The target is a helix-turn-helix domain from Faecalicoccus pleomorphus.

Target sequence: MLLNIDKKETGKQIRRIMDEKGYTCKDIQNYLSLSCVQTVYRWLDGTNLPTLDNLYALSKLMGKPLDAFVVGVYAPDYPSIHIKEKQIQFYYA

Starting binder sequence: SEEDQKFLEYVLNDVVESLELTLDNARRIIPELDKSELSMEAGDLIKKIEKTREVIEFAEKEGFKNKELIEKTRSLIKELEEIVEKIIKEIQ

The predicted pose of the binder on its target:
């Protein structure tokens, strides 16, 4: 069992800190010089994780330690079945 | 099998959480977006809807029994479709 980053909970945490500090997605886009604001939205909805560089910039902007944004989870064990976890996860992700 | 049912239930619960988060974010951000950004967001939402339908169809084809979870997932898809329709009307 490996410790993973929980994308959904990390997205919720980033949103929570943004709300606490009064930053909008547009503010984040502008500060980080992102080409489109959708990059931020995909962090907040759990589709993508920020890169390490992005997390560093968020930490500096919002005055929080880098690990304040990230939520961990232990990956659950999946049984070996004809519907493979990788097939569904890849298909959905 | 029961193992297949548990796996599909885990997957669909994960999908439901993802859809709920997507809905919350979309409702918060759409008022801030210009037409180009709205068009991009509609495209992203349409892709999410399509992928979610494929997961539902797969689960139903495999005989997934938890119909309440399927219905909840379909209800969330309908909410996303309504948002996409509103976006498309606004950018036209």
């Amino acid at each position: 069992m490996l410790l993973n980053i929980d994308k959904k909970e990390t997205g919720k945490q980033i949103r929570r800190i943004m709300d606490e500090k009064g930053y909008t997605c547009k503010d984040i886009q502008n500060y980080l010089s992102l080409s489109c604001v959708q990059t931020v939205y995909r962090w907040l909805d759990g589709t993508n994780l920020p890169t390490l560089d992005n997390l560093y910039a968020l930490s500096k902007l919002m005055g929080k330690p880098l690990d304040a944004f990230v939520v961990g989870v232990y990956a659950p064990d999946y049984p070996s079945i004809h519907i493979k976890e990788k097939q569904i996860q890849f298909y959905y992700a | 099998s029961e193992e297949d049912q548990k796996f599909l239930e885990y997957v669909l619960n994960d999908v439901v959480e993802s859809l709920e988060l997507t809905l919350d974010n979309a409702r918060r951000i759409i008022p801030e977006l210009d037409k180009s950004e709205l068009s991009m967001e509609a495209g992203d939402l349409i892709k999410k809807i399509e992928k979610t339908r494929e997961v539902i169809e797969f689960a139903e084809k495999e005989g997934f029994k938890n119909k309440e979870l399927i219905e909840k997932t379909r209800s969330l898809i309908k909410e996303l479709e309504e948002i996409v329709e509103k976006i498309i009307k606004e950018i036209q």

All structures and outcomes below reflect how a computer model sees the interface, and none is a laboratory measurement.

## Design 1

The starting binder, the first working design, receives Asp4→Pro + Leu19→Met + Glu32→Leu. All lie in its first helix: Asp4 rests against target Ile83, Leu19 has no consistent partner, and Glu32 shares a backbone hydrogen bond with target Lys26. The variant is a poorer predicted binder, with no reliable binding geometry. Proline may disturb the helix, but its effect cannot be separated from the others.

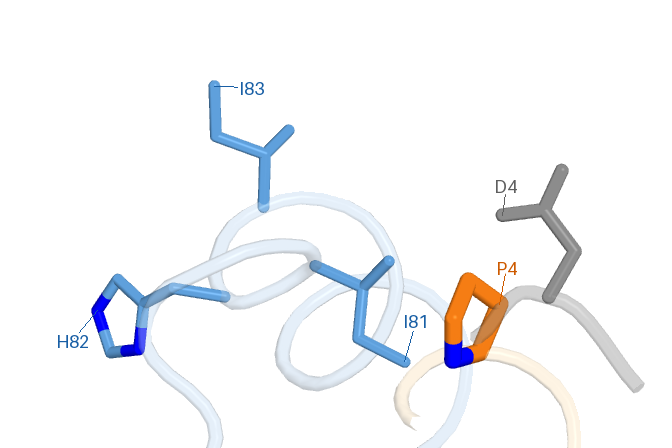
Asp4→Pro beside target Ile81, His82 and Ile83, with the old side chain gray, the new one orange and target residues blue. Here and below, any dashes link polar atoms that lie close in one sampled model; the text follows the consensus of the predictions, so the two can differ.

## Design 2

Asp4→Glu + Ser18→Gln + Leu21→Ile again alters the first helix. Asp4 contacts target Ile83, Ser18 grazes target Lys8, and Leu21 lies against target Lys8, Lys12 and Asp45. This combination comes out behind in the prediction, and its placement is uncertain. One possible cause is that isoleucine, branched near the backbone, fits the flanks of these charged side chains less well than leucine.

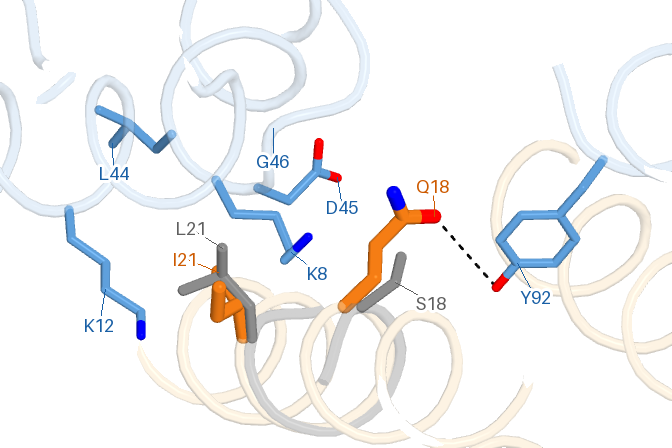
Leu21→Ile and Ser18→Gln near target Lys8, Lys12 and Asp45.

## Design 3

Glu62→Trp replaces a second-helix residue that only brushes target His82 and Ile83. The modelled interface deteriorates, leaving no well-defined complex. Such marginal contacts do not explain the loss, although it may be costly to put a large aromatic ring where a soluble, helix-friendly residue stood.

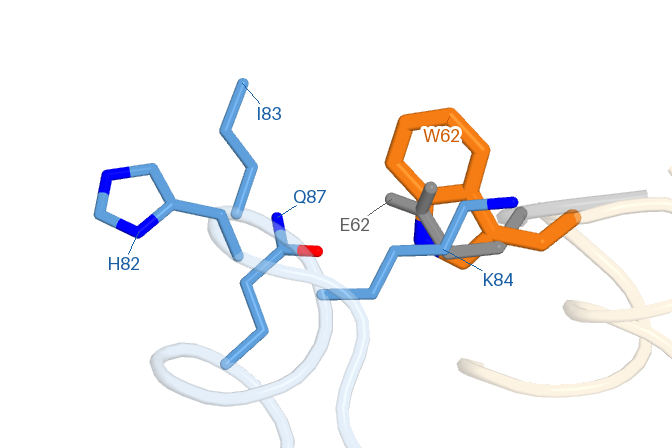
Glu62→Trp beside target His82 and Ile83.

## Design 4

Leu33→Gln changes the loop between the binder's first two helices, where leucine leans on target Tyr41. Predicted binding is essentially unchanged. Glutamine keeps that contact and adds a hydrogen bond to the tyrosine, suggesting that a polar group can serve here too. The mutation is not retained.

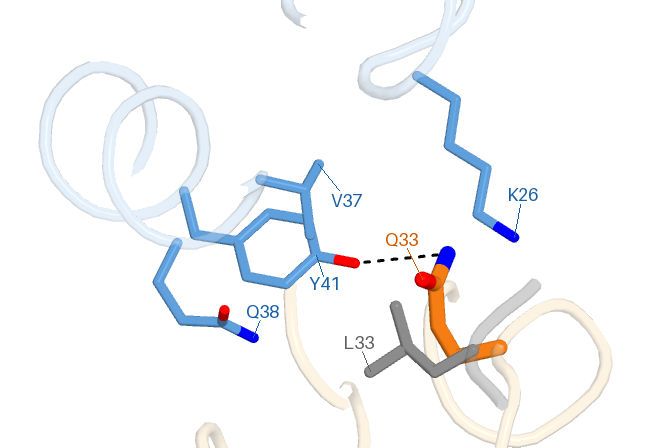
Leu33→Gln with target Lys26, Val37, Gln38 and Tyr41.

## Design 5

In Asp4→Glu + Glu37→Asp + Met40→Glu, the first mutation again affects the neighbor of target Ile83. In the second helix, Glu37 forms a salt bridge with target Lys26, touches Val37 and shares a backbone hydrogen bond with Gln38, while Met40 covers target Cys36 and Gln38. The variant is expected to be a weaker binder and cannot be placed with confidence. Aspartate may be too short for the salt bridge, or glutamate too polar to replace methionine.

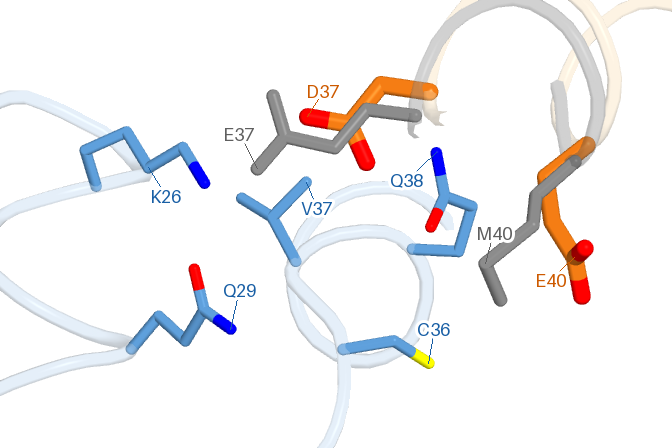
Glu37→Asp and Met40→Glu near target Lys26, Cys36, Val37 and Gln38.

## Design 6

Next comes Phe7→Tyr + Val15→Ile + Leu33→Glu. Phe7 nestles among Tyr78, Ile81, Ile83 and Ile88 of the target's C-terminal tail, Val15 has no regular contact, and Leu33 meets target Tyr41. The prediction comes out level. Tyr7 keeps only target Tyr78 and Ile81, Ile15 reaches target Tyr92, and Glu33 gains a salt bridge to target Lys26 and a hydrogen bond to Tyr41. Elsewhere, binder Asn25 loses its hydrogen bond to the backbone of target Leu44. Gains and losses may cancel, and the working design stands.

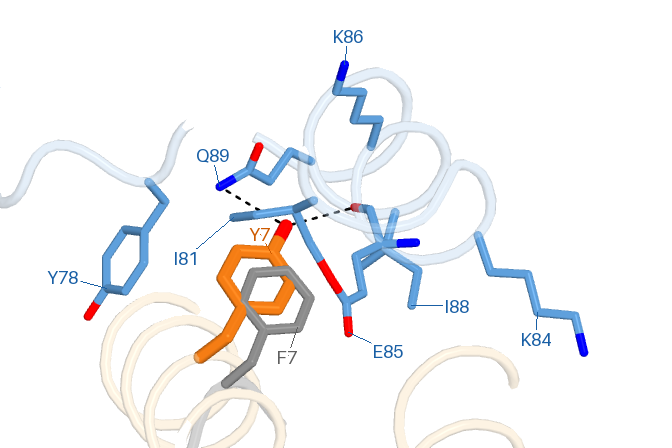
Phe7→Tyr among target Tyr78, Ile81 and Ile88.

## Design 7

Asp14→Ser + Lys51→Glu + Glu62→Asp spans two helices. Asp14 forms a salt bridge with target Lys8, whereas Lys51 skims target Tyr91 to Ala93 and Glu62 skims target His82 and Ile83. The variant is predicted to bind more weakly, without a dependable pose. Removing the charge opposite Lys8 is a plausible cause, though the other mutations may contribute.

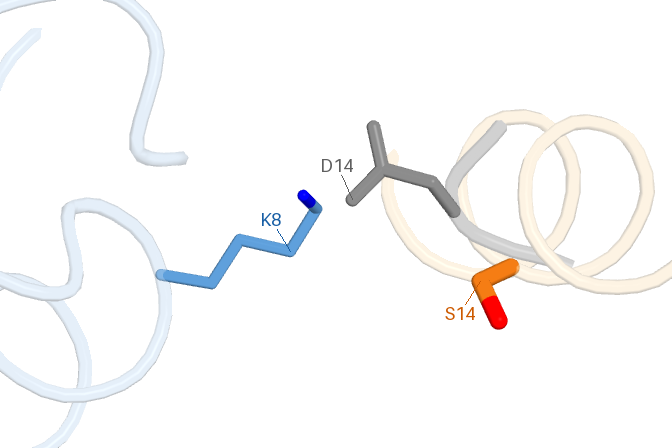
Asp14→Ser near target Lys8, with the variant overlaid on the earlier design's pose.

## Design 8

Glu62→Val revisits the position at the fringe of target His82 and Ile83. The result is a poorer predicted binder whose position is unresolved. Tryptophan and valine differ greatly in size yet fare alike, so the loss of glutamate's charge or helix preference may matter more than fit.

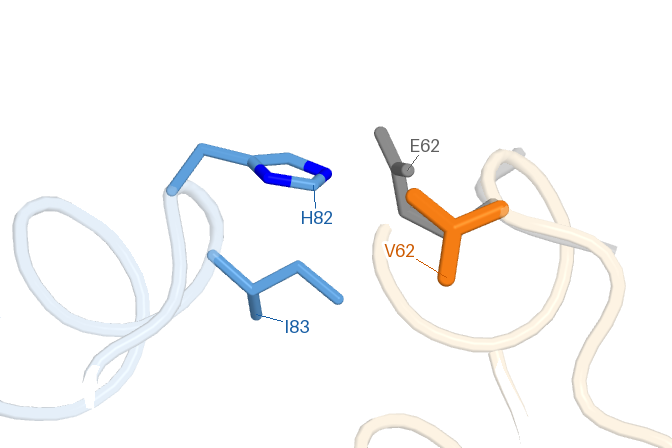
Glu62→Val beside target His82 and Ile83.

## Design 9

Asp14→Ala changes only the binder's salt-bridge partner for target Lys8. It comes out behind in the prediction, with no trustworthy arrangement of the chains. Since alanine suits helices well, the missing charge pair is the likelier explanation, consistent with the serine in design 7.

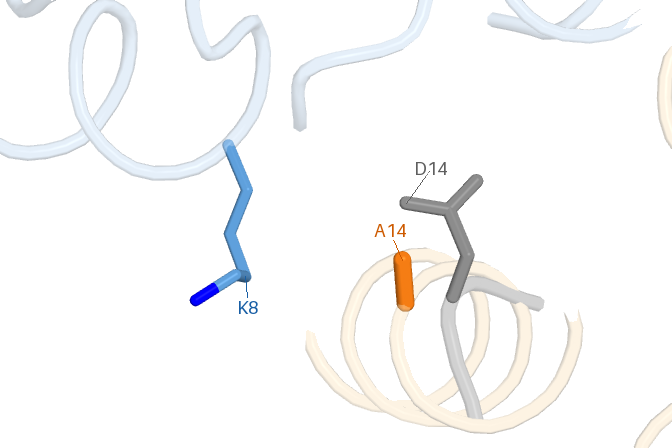
Asp14→Ala opposite target Lys8.

## Design 10

Glu17→Arg + Leu21→Lys + Phe58→Tyr alters residues that touch target Lys8 (Glu17), target Lys8, Lys12 and Asp45 (Leu21), and target Ile83 and Ile88 (Phe58). The modelled interface deteriorates and no clear binding mode emerges. New positive charges facing the target's lysines probably repel them, although no mutation is tested alone.

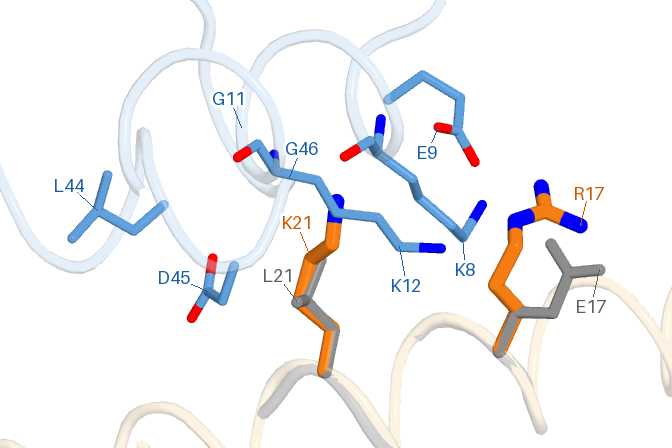
Leu21→Lys and Glu17→Arg near target Lys8, Lys12 and Asp45, with the variant overlaid on the earlier design's pose.

## Design 11

Arg28→Tyr replaces a first-helix residue that forms a salt bridge with target Asp19 but also lies close to the like-charged target Arg15. This variant is a better predicted binder. Tyr28 settles against Arg15, which also gains a salt bridge from binder Asp24. Exchanging repulsion for contact between an aromatic ring and arginine appears to outweigh the lost pairing with Asp19. This becomes the working design.

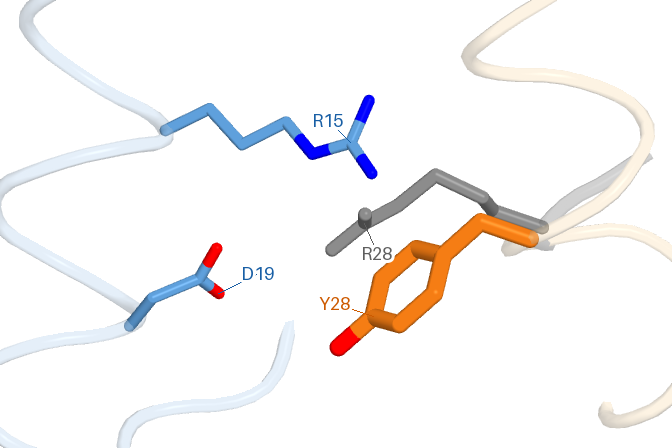
Arg28→Tyr with target Arg15 and Asp19.

## Design 12

The working design now receives Glu17→Ser + Thr22→Ser + Glu41→Leu. Glu17 rests on target Lys8, Thr22 grazes target Asp45, and Glu41, in the second helix, forms a salt bridge with target Arg42. The variant is predicted to bind much more tightly.

Ser17 scarcely reaches Lys8, but Ser22 hydrogen-bonds to Asp45 and shares a backbone hydrogen bond with target Tyr41. Binder Leu41 and Asn25 now lie against that tyrosine, while Leu33 leaves it. Binder Ile29 gains contact with target Cys25, and binder Asp44 hydrogen-bonds to target Gln38. A smaller polar residue and a new hydrophobic one may let the helices seat better around the tyrosine, but individual credit cannot be assigned. All three mutations are carried forward.

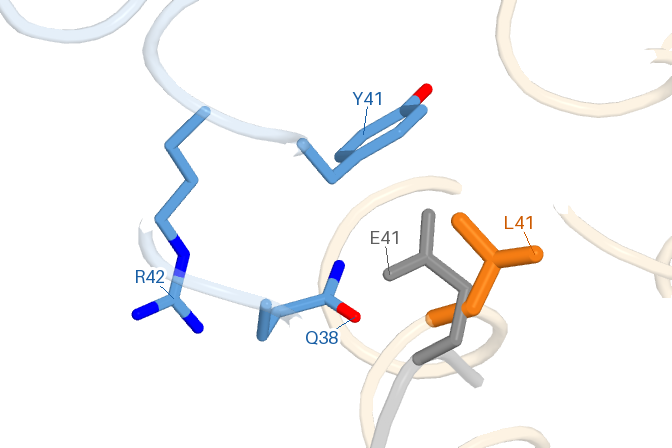
Glu41→Leu with target Gln38, Tyr41 and Arg42.

## Design 13

Glu3→Lys + Lys6→Ala + Val55→Ile changes residues with no persistent target contact in the current working design. The modelled interface holds steady. Lys3 brushes target Ser80, Ala6 stays clear, and Ile55 meets target Tyr92. These contacts with the tail seem to add little, and the mutations are dropped.

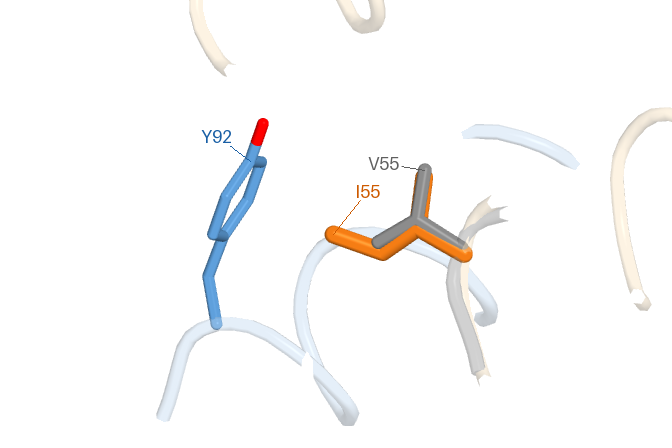
Val55→Ile near target Tyr92, with the old binder overlaid on the new pose.

## Design 14

Glu3→Lys + Asp4→Glu + Lys6→Ala clusters at the binder's N-terminus, where none of these residues now engages the target consistently. Expected binding is about the same. Glu4 forms a salt bridge with target Lys84, and binder Phe7 and Val11 pick up contacts with target Ile88. Again, extra contact with the tail brings no evident benefit, and the working design is kept.

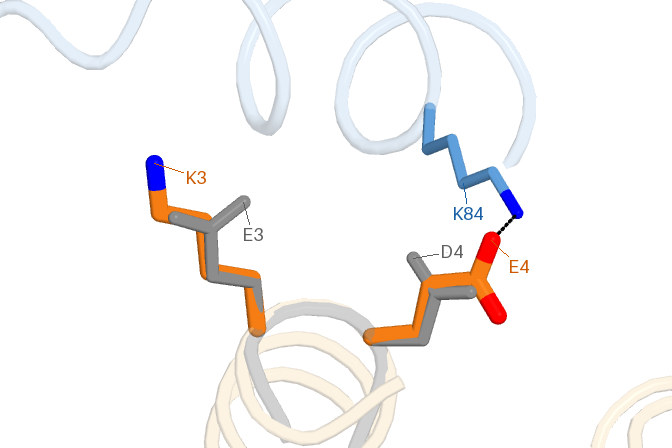
Asp4→Glu and Glu3→Lys near target Lys84, with the old binder overlaid on the new pose.

## Design 15

Ser18→Ile + Leu21→Tyr + Asn25→Lys runs along one face of the first helix. Ser18 grazes target Lys8, and Leu21 lies against target Lys8, Lys12 and Asp45. Asn25 touches target Tyr41 and Leu44 and hydrogen-bonds to target Arg15 and the Leu44 backbone. The variant is expected to be a far weaker binder, with no credible pose. Larger side chains may crowd this face, and lysine would bring a positive charge up to Arg15.

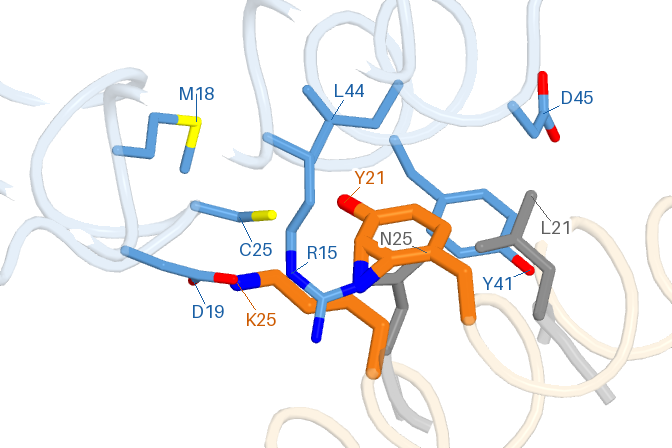
Asn25→Lys and Leu21→Tyr near target Arg15, Tyr41, Leu44 and Asp45.

## Design 16

Asn25→Tyr + Ile29→Phe + Glu32→Asp continues along that helix. Asn25 links target Arg15 and Leu44, Ile29 sits against target Cys25 and Tyr41, and Glu32 hydrogen-bonds to the backbone of target Cys25 and Lys26. The modelled interface deteriorates sharply, and the binder's location becomes uncertain. The rings may be too bulky and aspartate too short, though their effects are not separated.

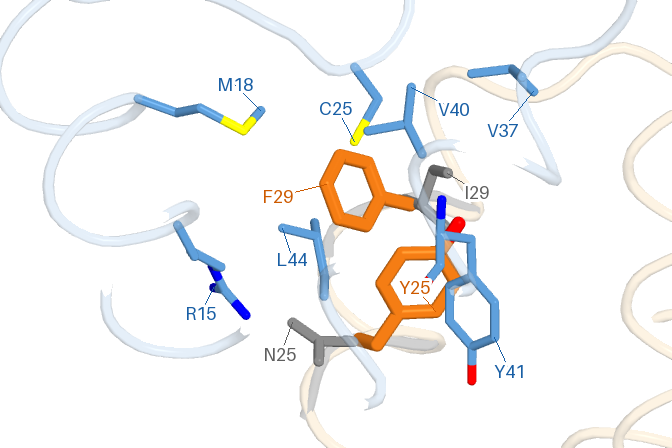
Asn25→Tyr and Ile29→Phe near target Arg15, Cys25, Tyr41 and Leu44, with the variant overlaid on the earlier design's pose.

## Design 17

In Ser17→Phe + Asn25→Lys + Tyr28→Met, Ser17 has only glancing contact with target Lys8, Asn25 bonds to target Arg15 and Leu44, and Tyr28 covers target Arg15 and Cys25. This design comes out far behind in the prediction and lacks a reliable orientation. Designs 15 to 17 all replace Asn25, suggesting that its compact amide matters, although other mutations accompany it each time.

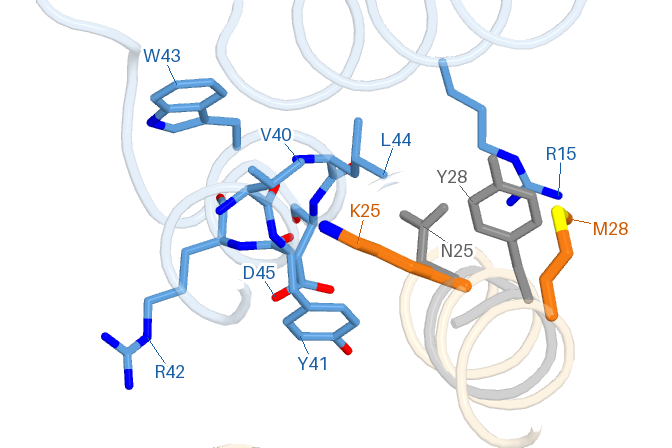
Tyr28→Met and Asn25→Lys near target Arg15, Tyr41 and Leu44, with the variant overlaid on the earlier design's pose.

## Design 18

Leu33→Val shortens the loop residue, which now just grazes target Val37. The variant is predicted to bind more weakly. Val33 makes fuller contact with Val37, but binder Ser22 loses its hydrogen bond to target Asp45, and binder Glu32 loses a backbone hydrogen bond with target Lys26. Because the unbranched glutamine was tolerated in an earlier background, branching near the backbone may be what unsettles the loop.

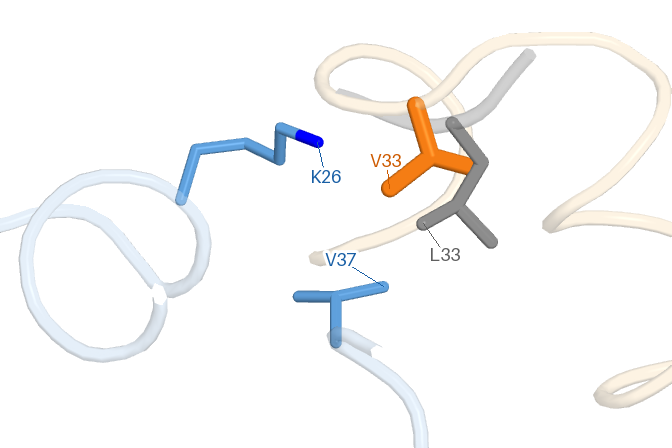
Leu33→Val near target Lys26 and Val37, with the old binder overlaid on the new pose.

## Design 19

Val55→Ile, on its own, enlarges a second-helix residue with no regular target partner. The prediction shows no appreciable change. Isoleucine finds no lasting contact either, which probably explains the indifference, and it is not adopted.

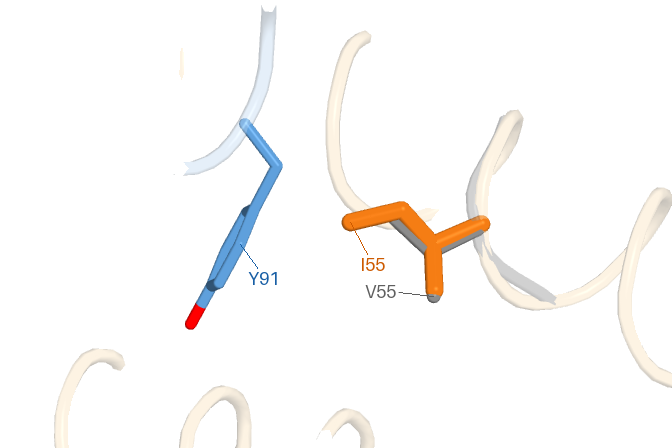
Val55→Ile near target Tyr91, with the old binder overlaid on the new pose.

## Final design and target preferences

Design 12 is the best overall, carrying Glu17→Ser + Thr22→Ser + Arg28→Tyr + Glu41→Leu. It is a far better predicted binder than the starting sequence, and its interface is modelled with confidence.

Final binder sequence: SEEDQKFLEYVLNDVVSSLELSLDNARYIIPELDKSELSMLAGDLIKKIEKTREVIEFAEKEGFKNKELIEKTRSLIKELEEIVEKIIKEIQ

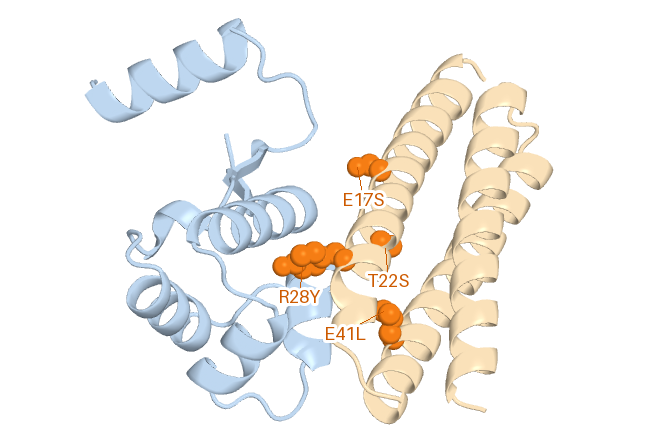
The whole final complex, with the target pale blue, the binder pale orange and side chains that differ from the start as orange spheres.

The predictions favor a binder that surrounds target Tyr41 with medium-sized hydrophobic side chains, here Ile29 and Leu41, with Met40 covering nearby target Cys36 and Gln38. Compact polar residues complete this patch: binder Ser22 bonds to target Asp45, and binder Asn25 to target Arg15 and the Leu44 backbone. Binder Leu21 fits against target Lys8, Lys12 and Asp45, and an aromatic ring at binder position 28 suits target Arg15.

Complementary charges line the site. Binder Asp14, Asp24, Glu37 and Asp44 pair with target Lys8, Arg15, Lys26 and Arg42, respectively, and binder Lys48 pairs with target Asp45. Binder Glu32 adds hydrogen bonds to the backbone of target Cys25 and Lys26.

Single mutations argue against arginine at binder position 28, removing the Asp14 charge, valine at 33 and hydrophobic replacements for Glu62. Combined mutations suggest, less firmly, avoiding positive charge at binder positions 17, 21 and 25 and bulky rings at 21, 25 and 29. Added contacts with the target's C-terminal tail bring no predicted gain, so the predictions favor close fit and matched charges around target Tyr41 and Arg15.